# Editing a minibinder against a zincin-like metallopeptidase

The target is a zincin-like metallopeptidase domain-containing protein from Sphingomonadaceae, possibly a single domain of it.

Target sequence: MFSLRPCRPTLPEQIDGIEAKYPAPAPILTATNPHERDAELDTLFARVPVAVRHHGSQPYYQPSGDHVVMPEFADFHTGDDYYSTLAHELCHATGHVDRLARPTLLSTKREDYAREELVAELGAAFVSGAIGIKLHDREDHAAYLASWLQALRNDKRCIFTAATQAQAAADWLLSRMSNAAMSVAA

Starting binder sequence: SERERRRRLFRRMKRVALYFFRLARAASGDGSEEDSRLRREARDIFRDIFREPGFEDLFSFDDLYRRV

This is the structural model for those sequences.
Amino acid sequence: MFSLRPCRPTLPEQIDGIEAKYPAPAPILTATNPHERDAELDTLFARVPVAVRHHGSQPYYQPSGDHVVMPEFADFHTGDDYYSTLAHELCHATGHVDRLARPTLLSTKREDYAREELVAELGAAFVSGAIGIKLHDREDHAAYLASWLQALRNDKRCIFTAATQAQAAADWLLSRMSNAAMSVAA
Amino acid sequence: SERERRRRLFRRMKRVALYFFRLARAASGDGSEEDSRLRREARDIFRDIFREPGFEDLFSFDDLYRRV
Repeated sequence: MFSLRPCRPTLPEQIDGIEAKYPAPAPILTATNPHERDAELDTLFARVPVAVRHHGSQPYYQPSGDHVVMPEFADFHTGDDYYSTLAHELCHATGHVDRLARPTLLSTKREDYAREELVAELGAAFVSGAIGIKLHDREDHAAYLASWLQALRNDKRCIFTAATQAQAAADWLLSRMSNAAMSVAA
Repeated sequence: SERERRRRLFRRMKRVALYFFRLARAASGDGSEEDSRLRREARDIFRDIFREPGFEDLFSFDDLYRRV
């Protein structure tokens, strides 16, 4: 099983690997079932103080620019795929130094990259459950399963750390969604 | 309180386990022997995780796993 790789164009050949983009596992981008936006979810996500821009075909969070990039809503297979993907990228954004300051967000270690992805996936699942986004069983997320299970065999304590960090990410997002007057974490 | 903190941790870990079990089920959609191995591996890892003191009285792991 090969992993999905984020797009990192380098022209000219400059070193931009330490400013990694955190793509979601490849979303299903093919409109086969037209969906309308969910006004309540749009309102909740709009309260999150993280810039979200729409272009391209690859969702990601860019730490250096502190913004999320999403494909257009209409490009997603379902509305729930759009919102769960957005939650995933926003979970990465919670790791920014001005927010939760997760060390894994900027680490160049391979295991930290995998841990950061696990935190975002779990955080998105927690947010989705709290605000009513249905998570589909997505084959594209399955590409990471073997590597995550290997990490857990090597150090089971890391799942407790990842789960704690994921809950903190979800709580940060949910607190913004439920109270627009609180734009900064206390 | 410590009891409330432990109950929150348990609920969180249950959600994590269900996420992995669903993912393992999705990965086994083609029915290969390798995918079945990954599903069993996830079960065994999380069964071991839930043997930690303080969790074993709160639920039935076999019931949780069977729901996936």

Every structure and binding effect here is computed, not measured.

## The aromatic residues and their surroundings

Does F20Y/R22H leave the starting design's binding unchanged? No, predicted binding drops sharply. In that baseline, the binder's Phe20, on helix 1, sits among the target's Leu118, Leu145, Trp148, Leu149, Leu152 and Ile159, while its Arg22 only grazes the target's Asp137. The variant cannot be placed reliably. Burying a hydroxyl in so oily a pocket is a plausible cost, though the two edits are not separated.

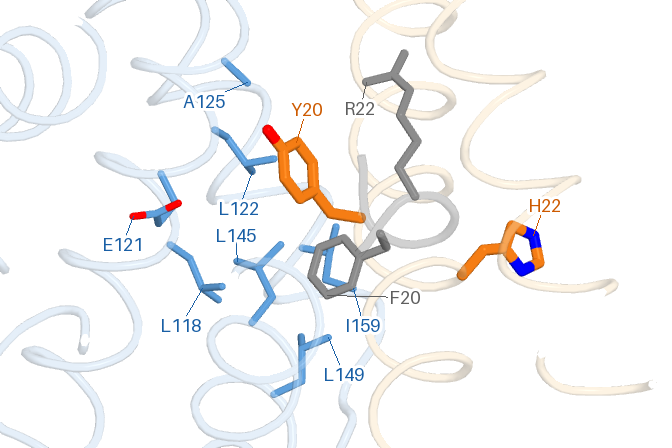
F20Y/R22H near the target's Leu118, Leu145 and Ile159, with old side chains gray, new ones orange and target residues blue. Dashes in these pictures mark polar contacts in a single prediction; some don't hold up in repeat predictions, and the text doesn't count them.

Is binding increased, decreased or unchanged by F46Y? Greatly decreased, the prediction says. The binder's Phe46, on helix 2, rests against the target's Leu152 and Ile159, and with tyrosine no dependable complex emerges. The only addition is a hydroxyl, which suggests little room or no hydrogen-bond partner at the ring's tip.

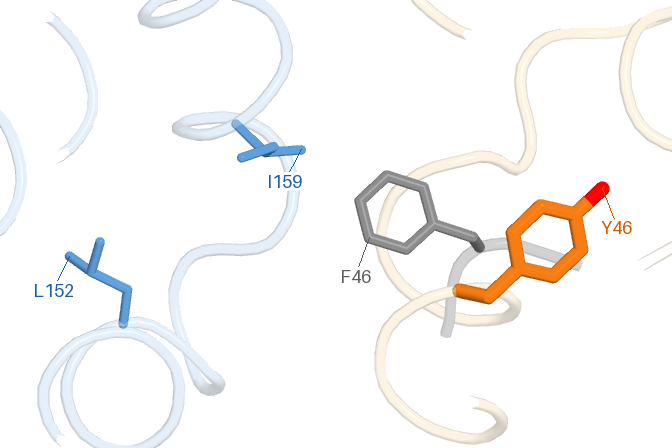
F46Y beside the target's Leu152 and Ile159.

Say we build in R22K/A24N/I49V: gain, loss or no real change? A large predicted loss. The binder's Arg22 and Ala24 only brush the target, at Asp137 and Leu145 respectively, whereas its Ile49 lies against the target's Lys156 and Phe160. Shortening that isoleucine could loosen the fit, and asparagine tends to weaken helices. With three edits and no trustworthy pose, the cause stays open.

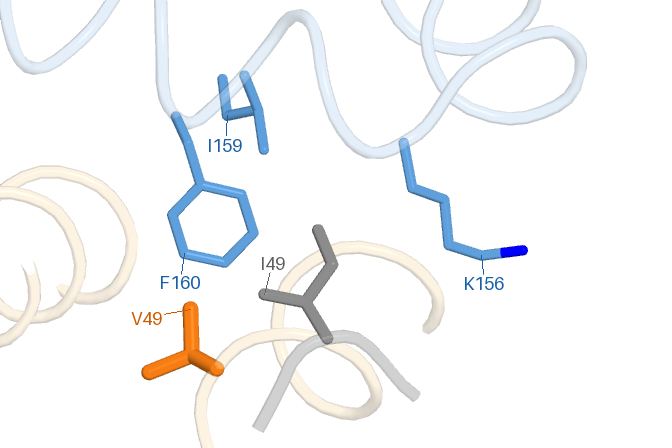
I49V near the target's Lys156, Ile159 and Phe160, with the variant laid onto the earlier design's pose.

Would ordering F20M give me a better binder? No, it is predicted to be worse, and its position on the target is uncertain. Methionine keeps the binder's residue 20 hydrophobic but trades a flat, rigid ring for a flexible chain. The pocket by the target's Trp148 therefore seems to need shape as well as oiliness.

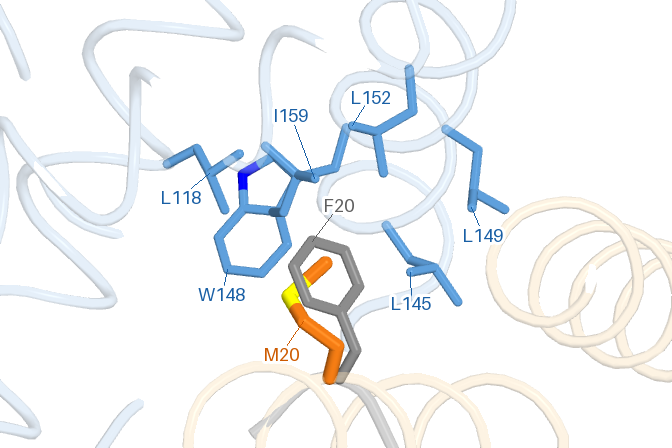
F20M among the target's Leu118, Leu145, Trp148, Leu149, Leu152 and Ile159.

## Along the two contact helices

How does R12E/E41K/F46W stack up against the baseline? Far behind in predicted binding, with no credible pose. The binder's Arg12 lay along the target's Ala163, Thr164 and Gln167, and its Glu41 formed a salt bridge with the target's Arg153. Lysine at 41 would put like charges together, and tryptophan may crowd the space that the binder's Phe46 filled. Either could contribute, as could the charge reversal at 12.

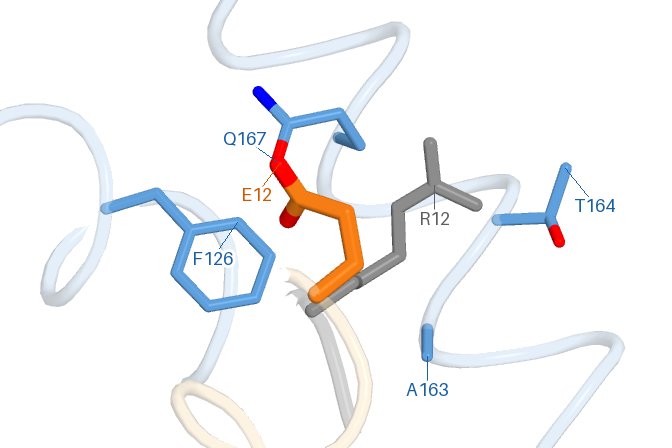
R12E near the target's Ala163, Thr164 and Gln167, with the variant laid onto the earlier design's pose.

Does binding hold steady with Y19I/I49G/F55Y? No, it is expected to fall steeply, and no convincing complex forms. The binder's Tyr19 hydrogen-bonded to the target's Glu121 and covered its Leu122 and Ala125, while the binder's Ile49 and loop residue Phe55 both met the target's Phe160. Isoleucine gives up the ring and its hydrogen bond, and glycine removes a side chain while loosening a helix. The blame cannot be divided.

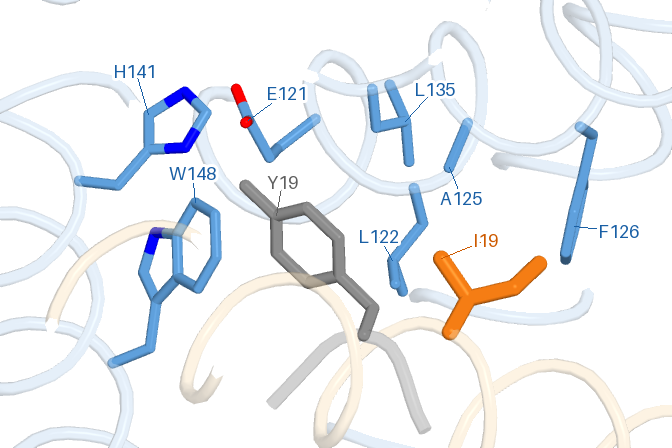
Y19I near the target's Glu121, Leu122 and Ala125.

Should R12L/F20Q be classed as increasing binding, decreasing it or neither? As decreasing it heavily, by prediction. The binder's Arg12 loses its charge beside the target's Ala163, and a polar amide replaces its Phe20 in the leucine-lined pocket. The new arrangement is unresolved. Since even methionine fared poorly at 20, glutamine is the likelier culprit.

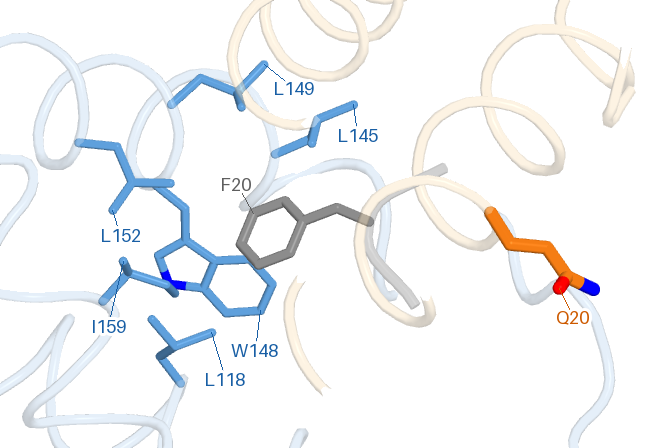
F20Q near the target's Leu118, Trp148 and Leu152, with the variant laid onto the earlier design's pose.

Suppose we make L9F/V16F: do we gain or lose? There is no real predicted change, although the binder shifts. Its residue 9 leaves the target's Phe160 for Ala163 and Gln167, with a backbone hydrogen bond to the latter. Its residue 16 keeps the target's Leu122 but swaps Ile159 for Trp148.

The binder's Arg5 and Arg12 gain hydrogen bonds to the target's Gln167, and its Arg8 a salt bridge to the target's Asp171. Meanwhile its Met13 lets go of the target's Ile159 and Phe160, and its Arg12 of the target's Ala163. Gains and losses appear to cancel, and the starting design remains the baseline.

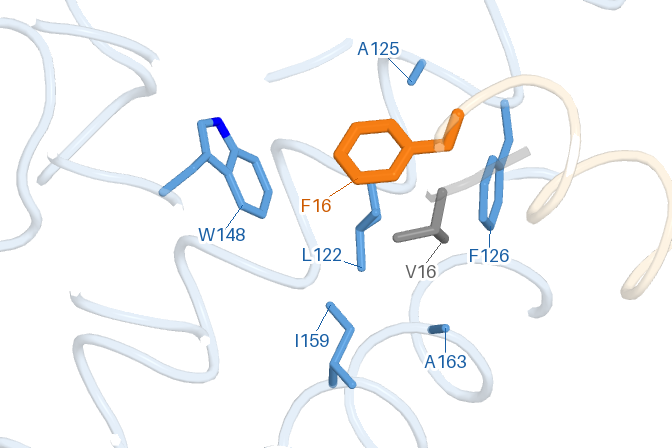
V16F near the target's Leu122, Trp148 and Ile159.

Would R12L/L38I be a better binder to order? Yes, it is predicted to be better, and it becomes the baseline. The binder's Leu12 keeps the target's Ala163 and Gln167 and trades Thr164 for Phe126, while the binder's Val16 also reaches Ala163. On helix 2, Ile38 holds the target's Leu145 but drops Ala146. The binder's Ile45 and Phe46 lose the target's Arg153 and Ile159, respectively.

Leucine plausibly suits the nonpolar patch better than arginine, though neither edit is isolated. Its presence here further implicates F20Q in the earlier loss.

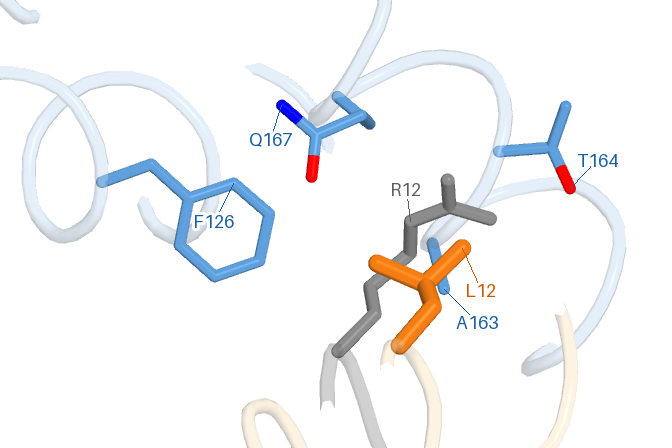
R12L beside the target's Phe126, Ala163, Thr164 and Gln167.

## The edges of the interface

Where does Y19F/L23R stand against this baseline? Roughly level in predicted binding, so neither edit is kept. The binder's Phe19 loses the hydrogen bond to the target's Glu121 but still touches it, along with Leu122 and Ala125, and adds Trp148. The binder's Arg23 keeps the target's Leu145, leaves His141 and forms a salt bridge with Glu121. Its Phe46 also regains the target's Ile159. One polar partner for the glutamate may simply have replaced another.

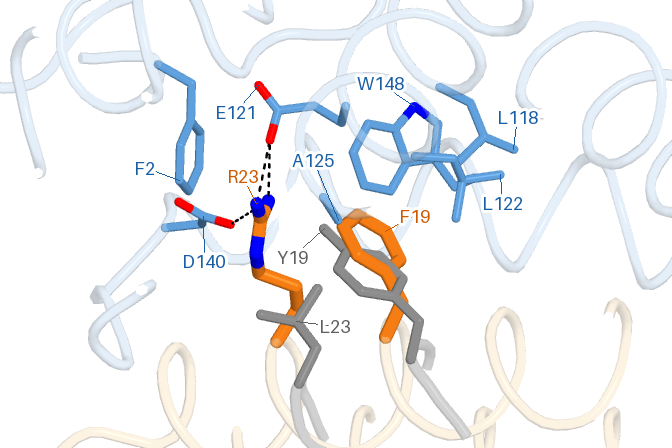
Y19F/L23R near the target's Glu121, Leu122, Ala125 and Trp148.

Does L23F/A26L/F55E leave binding as it is? No, predicted binding plunges, and the variant finds no reliable placement. The binder's Leu23 touched the target's His141 and Leu145, and its Ala26 touched the target's Asp137. Larger side chains could crowd that end of helix 1, while glutamate at 55 replaces a ring beside the target's Phe160 with a charge. These effects cannot be told apart.

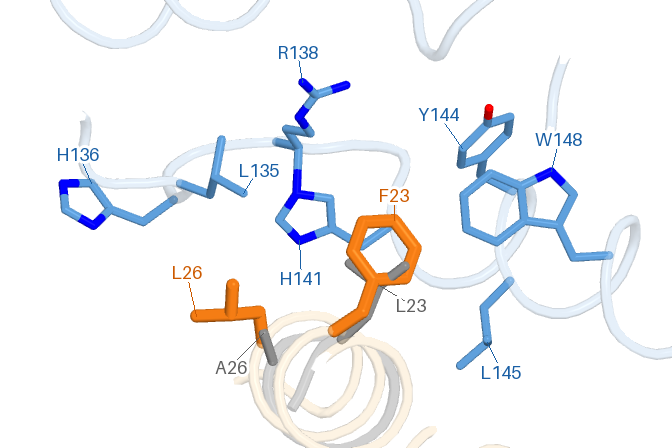
L23F/A26L near the target's Leu135, His141 and Leu145.

Does D48E count as an increase, a decrease or no change? A large computed decrease, leaving the pose in doubt. The binder's Asp48 formed a salt bridge with the target's Lys156 in the starting design, but in this baseline hardly reaches it. Glutamate keeps the charge and adds just one methylene. The contacts do not explain the result.

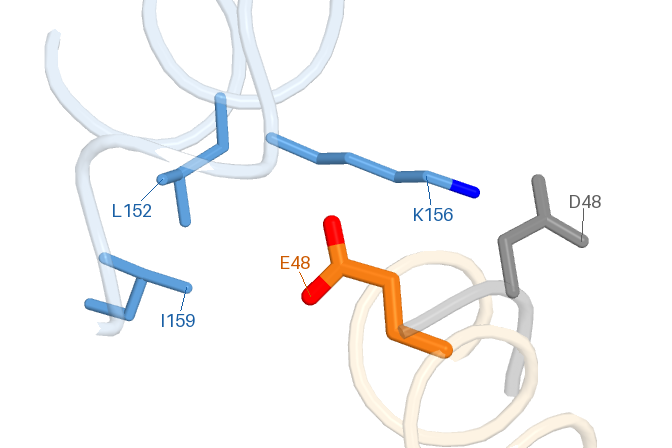
D48E near the target's Lys156, with the variant laid onto the earlier design's pose.

Say we introduce R15W/A26N: gain, loss or neither? A predicted loss. The binder's Arg15 lay against the target's Phe126 and hydrogen-bonded to its Gln167. Tryptophan keeps Phe126 and adds Ala125, but forfeits that bond. The binder's Asn26 gains a hydrogen bond to the target's Asp137, while its Val16 loses the target's Ala163. The new contacts seemingly fail to repay those lost, though either edit could be responsible.

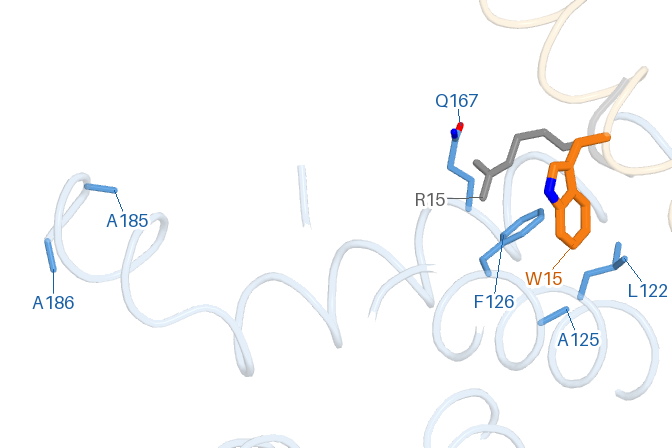
R15W near the target's Ala125, Phe126 and Gln167.

## Around the target's Trp148, Lys156 and Phe160

Would ordering R8A/Y19F/I45L get me a better binder? Yes, by prediction, and all three edits join the baseline. The binder's residue 8 makes no lasting target contact before or after, though alanine favors helices. Its Phe19 again gives up the hydrogen bond to the target's Glu121 and gains Trp148. Its Leu45 keeps the target's Leu152 and exchanges Leu149 for Lys156.

Better nonpolar packing is a reasonable guess. However, Y19F was also part of a level result, and no single edit can take the credit.

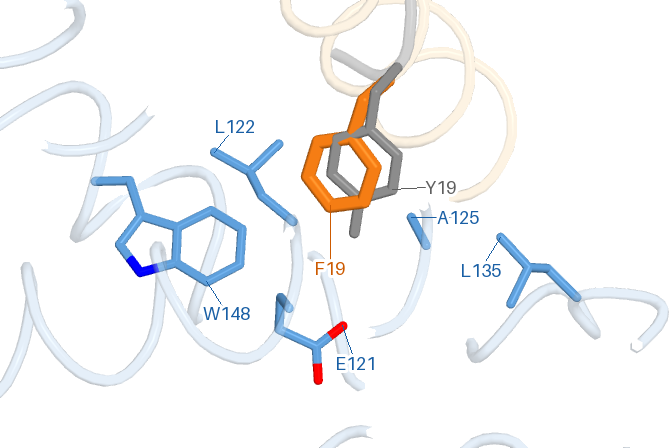
Y19F near the target's Glu121, Leu122, Ala125 and Trp148.

How does P53A compare with the baseline? It comes out ahead in predicted binding and is carried forward. The binder's Pro53, on helix 2, had no stable contact, whereas Ala53 meets the target's Phe160 as the binder's Phe55 leaves it. The binder's Leu45 also picks up the target's Leu149. Removing proline's backbone constraint probably lets the end of the helix settle against the target.

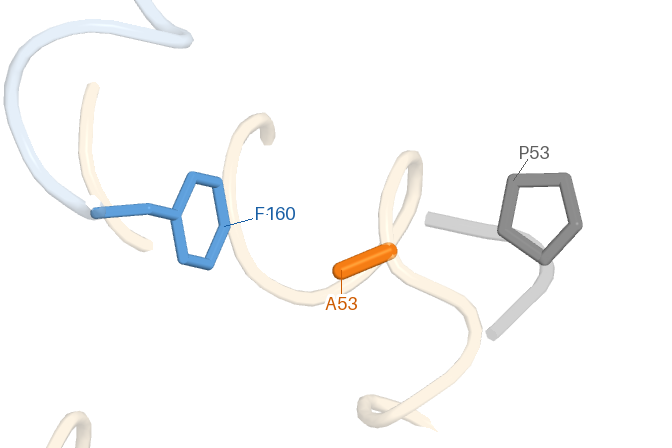
P53A beside the target's Phe160, with the old binder laid onto the new pose.

Is binding unchanged by L23R/E52D/F55L? Yes, about the same is predicted, and the baseline stays. The binder's Arg23 keeps the target's Leu145 and loses Trp148, gaining a salt bridge to Glu121 and a hydrogen bond to His141. Its Asp52 preserves the salt bridge that Glu52 made with the target's Lys156. Its residue 55 stays clear of the target, and its Leu45 loses the target's Leu149. Polar gains may offset lost hydrophobic contact.

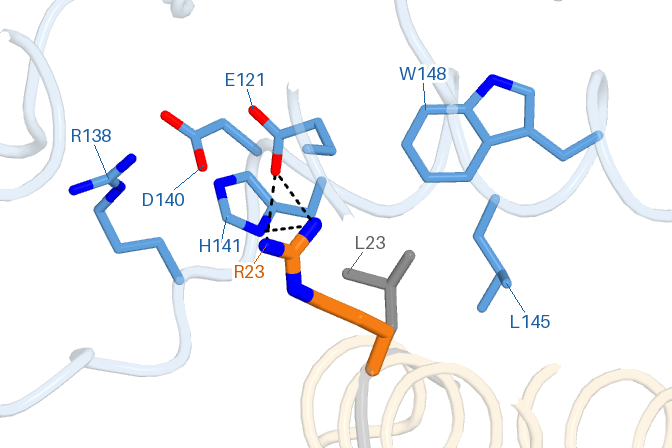
L23R near the target's Glu121, His141, Leu145 and Trp148.

Does V16F/L45F increase binding, decrease it or leave it alone? It decreases predicted binding greatly. The binder's Phe16 retains the target's Leu122, Ile159 and Ala163 and adds Leu118. Its Phe45 retains the target's Leu149, Leu152 and Arg153, and swaps Lys156 for Ile159. These contacts alone do not explain the drop. Two added rings may overfill the core, whereas the earlier level result with V16F came with a shifted pose.

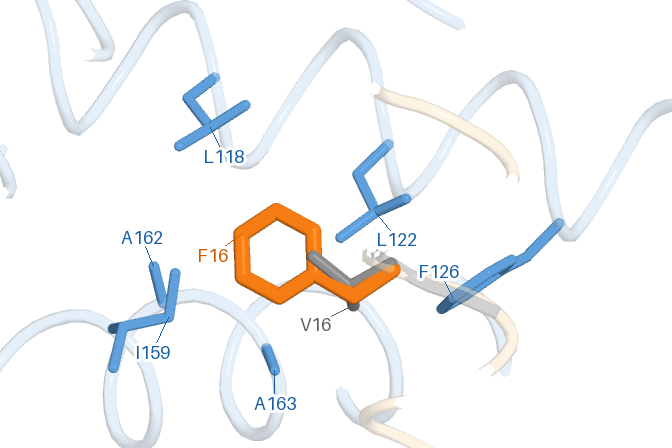
V16F near the target's Leu118, Leu122, Ile159 and Ala163.

## The whole interface

The best design is the baseline reached at the P53A step, carrying R8A/R12L/Y19F/L38I/I45L/P53A. It is predicted to bind far better than the start, with a confidently modelled interface.

Final binder sequence: SERERRRALFRLMKRVALFFFRLARAASGDGSEEDSRIRREARDLFRDIFREAGFEDLFSFDDLYRRV

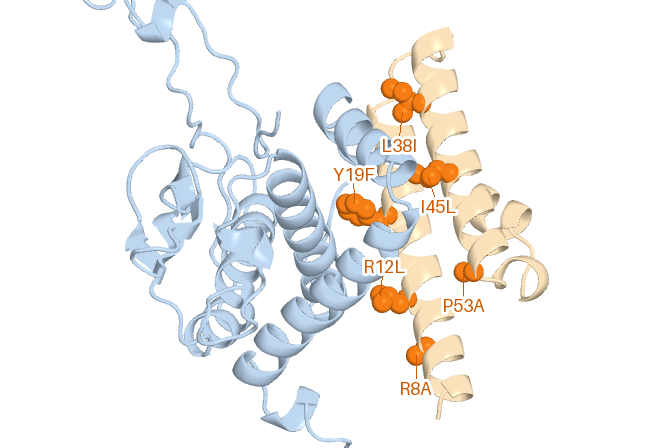
The final complex, with the target pale blue, the binder pale orange and side chains that differ from the start as orange spheres.

The predictions favor two helices presenting a fitted hydrophobic face. The binder's Phe20 fills the pocket around the target's Trp148, and its Phe46 meets the target's Ile159. Both do best as phenylalanine among the variants tried. The binder's Leu9, Met13, Ile49 and Ala53 surround the target's Phe160, with alanine preferred over proline at 53.

The favored design also has medium aliphatic side chains at binder positions 12, 16, 23, 38 and 45, phenylalanine at 19 and a small residue at 26, although these were only tested in combinations. At the rim, it keeps the binder's Arg15 against the target's Phe126, and its Glu41 and Glu52 opposite the target's Arg153 and Lys156.

The predictions argue against polar or flexible replacements at binder position 20, tyrosine at 46, glutamate at 48, and rings at 16 and 45 together. Extra contacts or salt bridges do not by themselves ensure stronger predicted binding.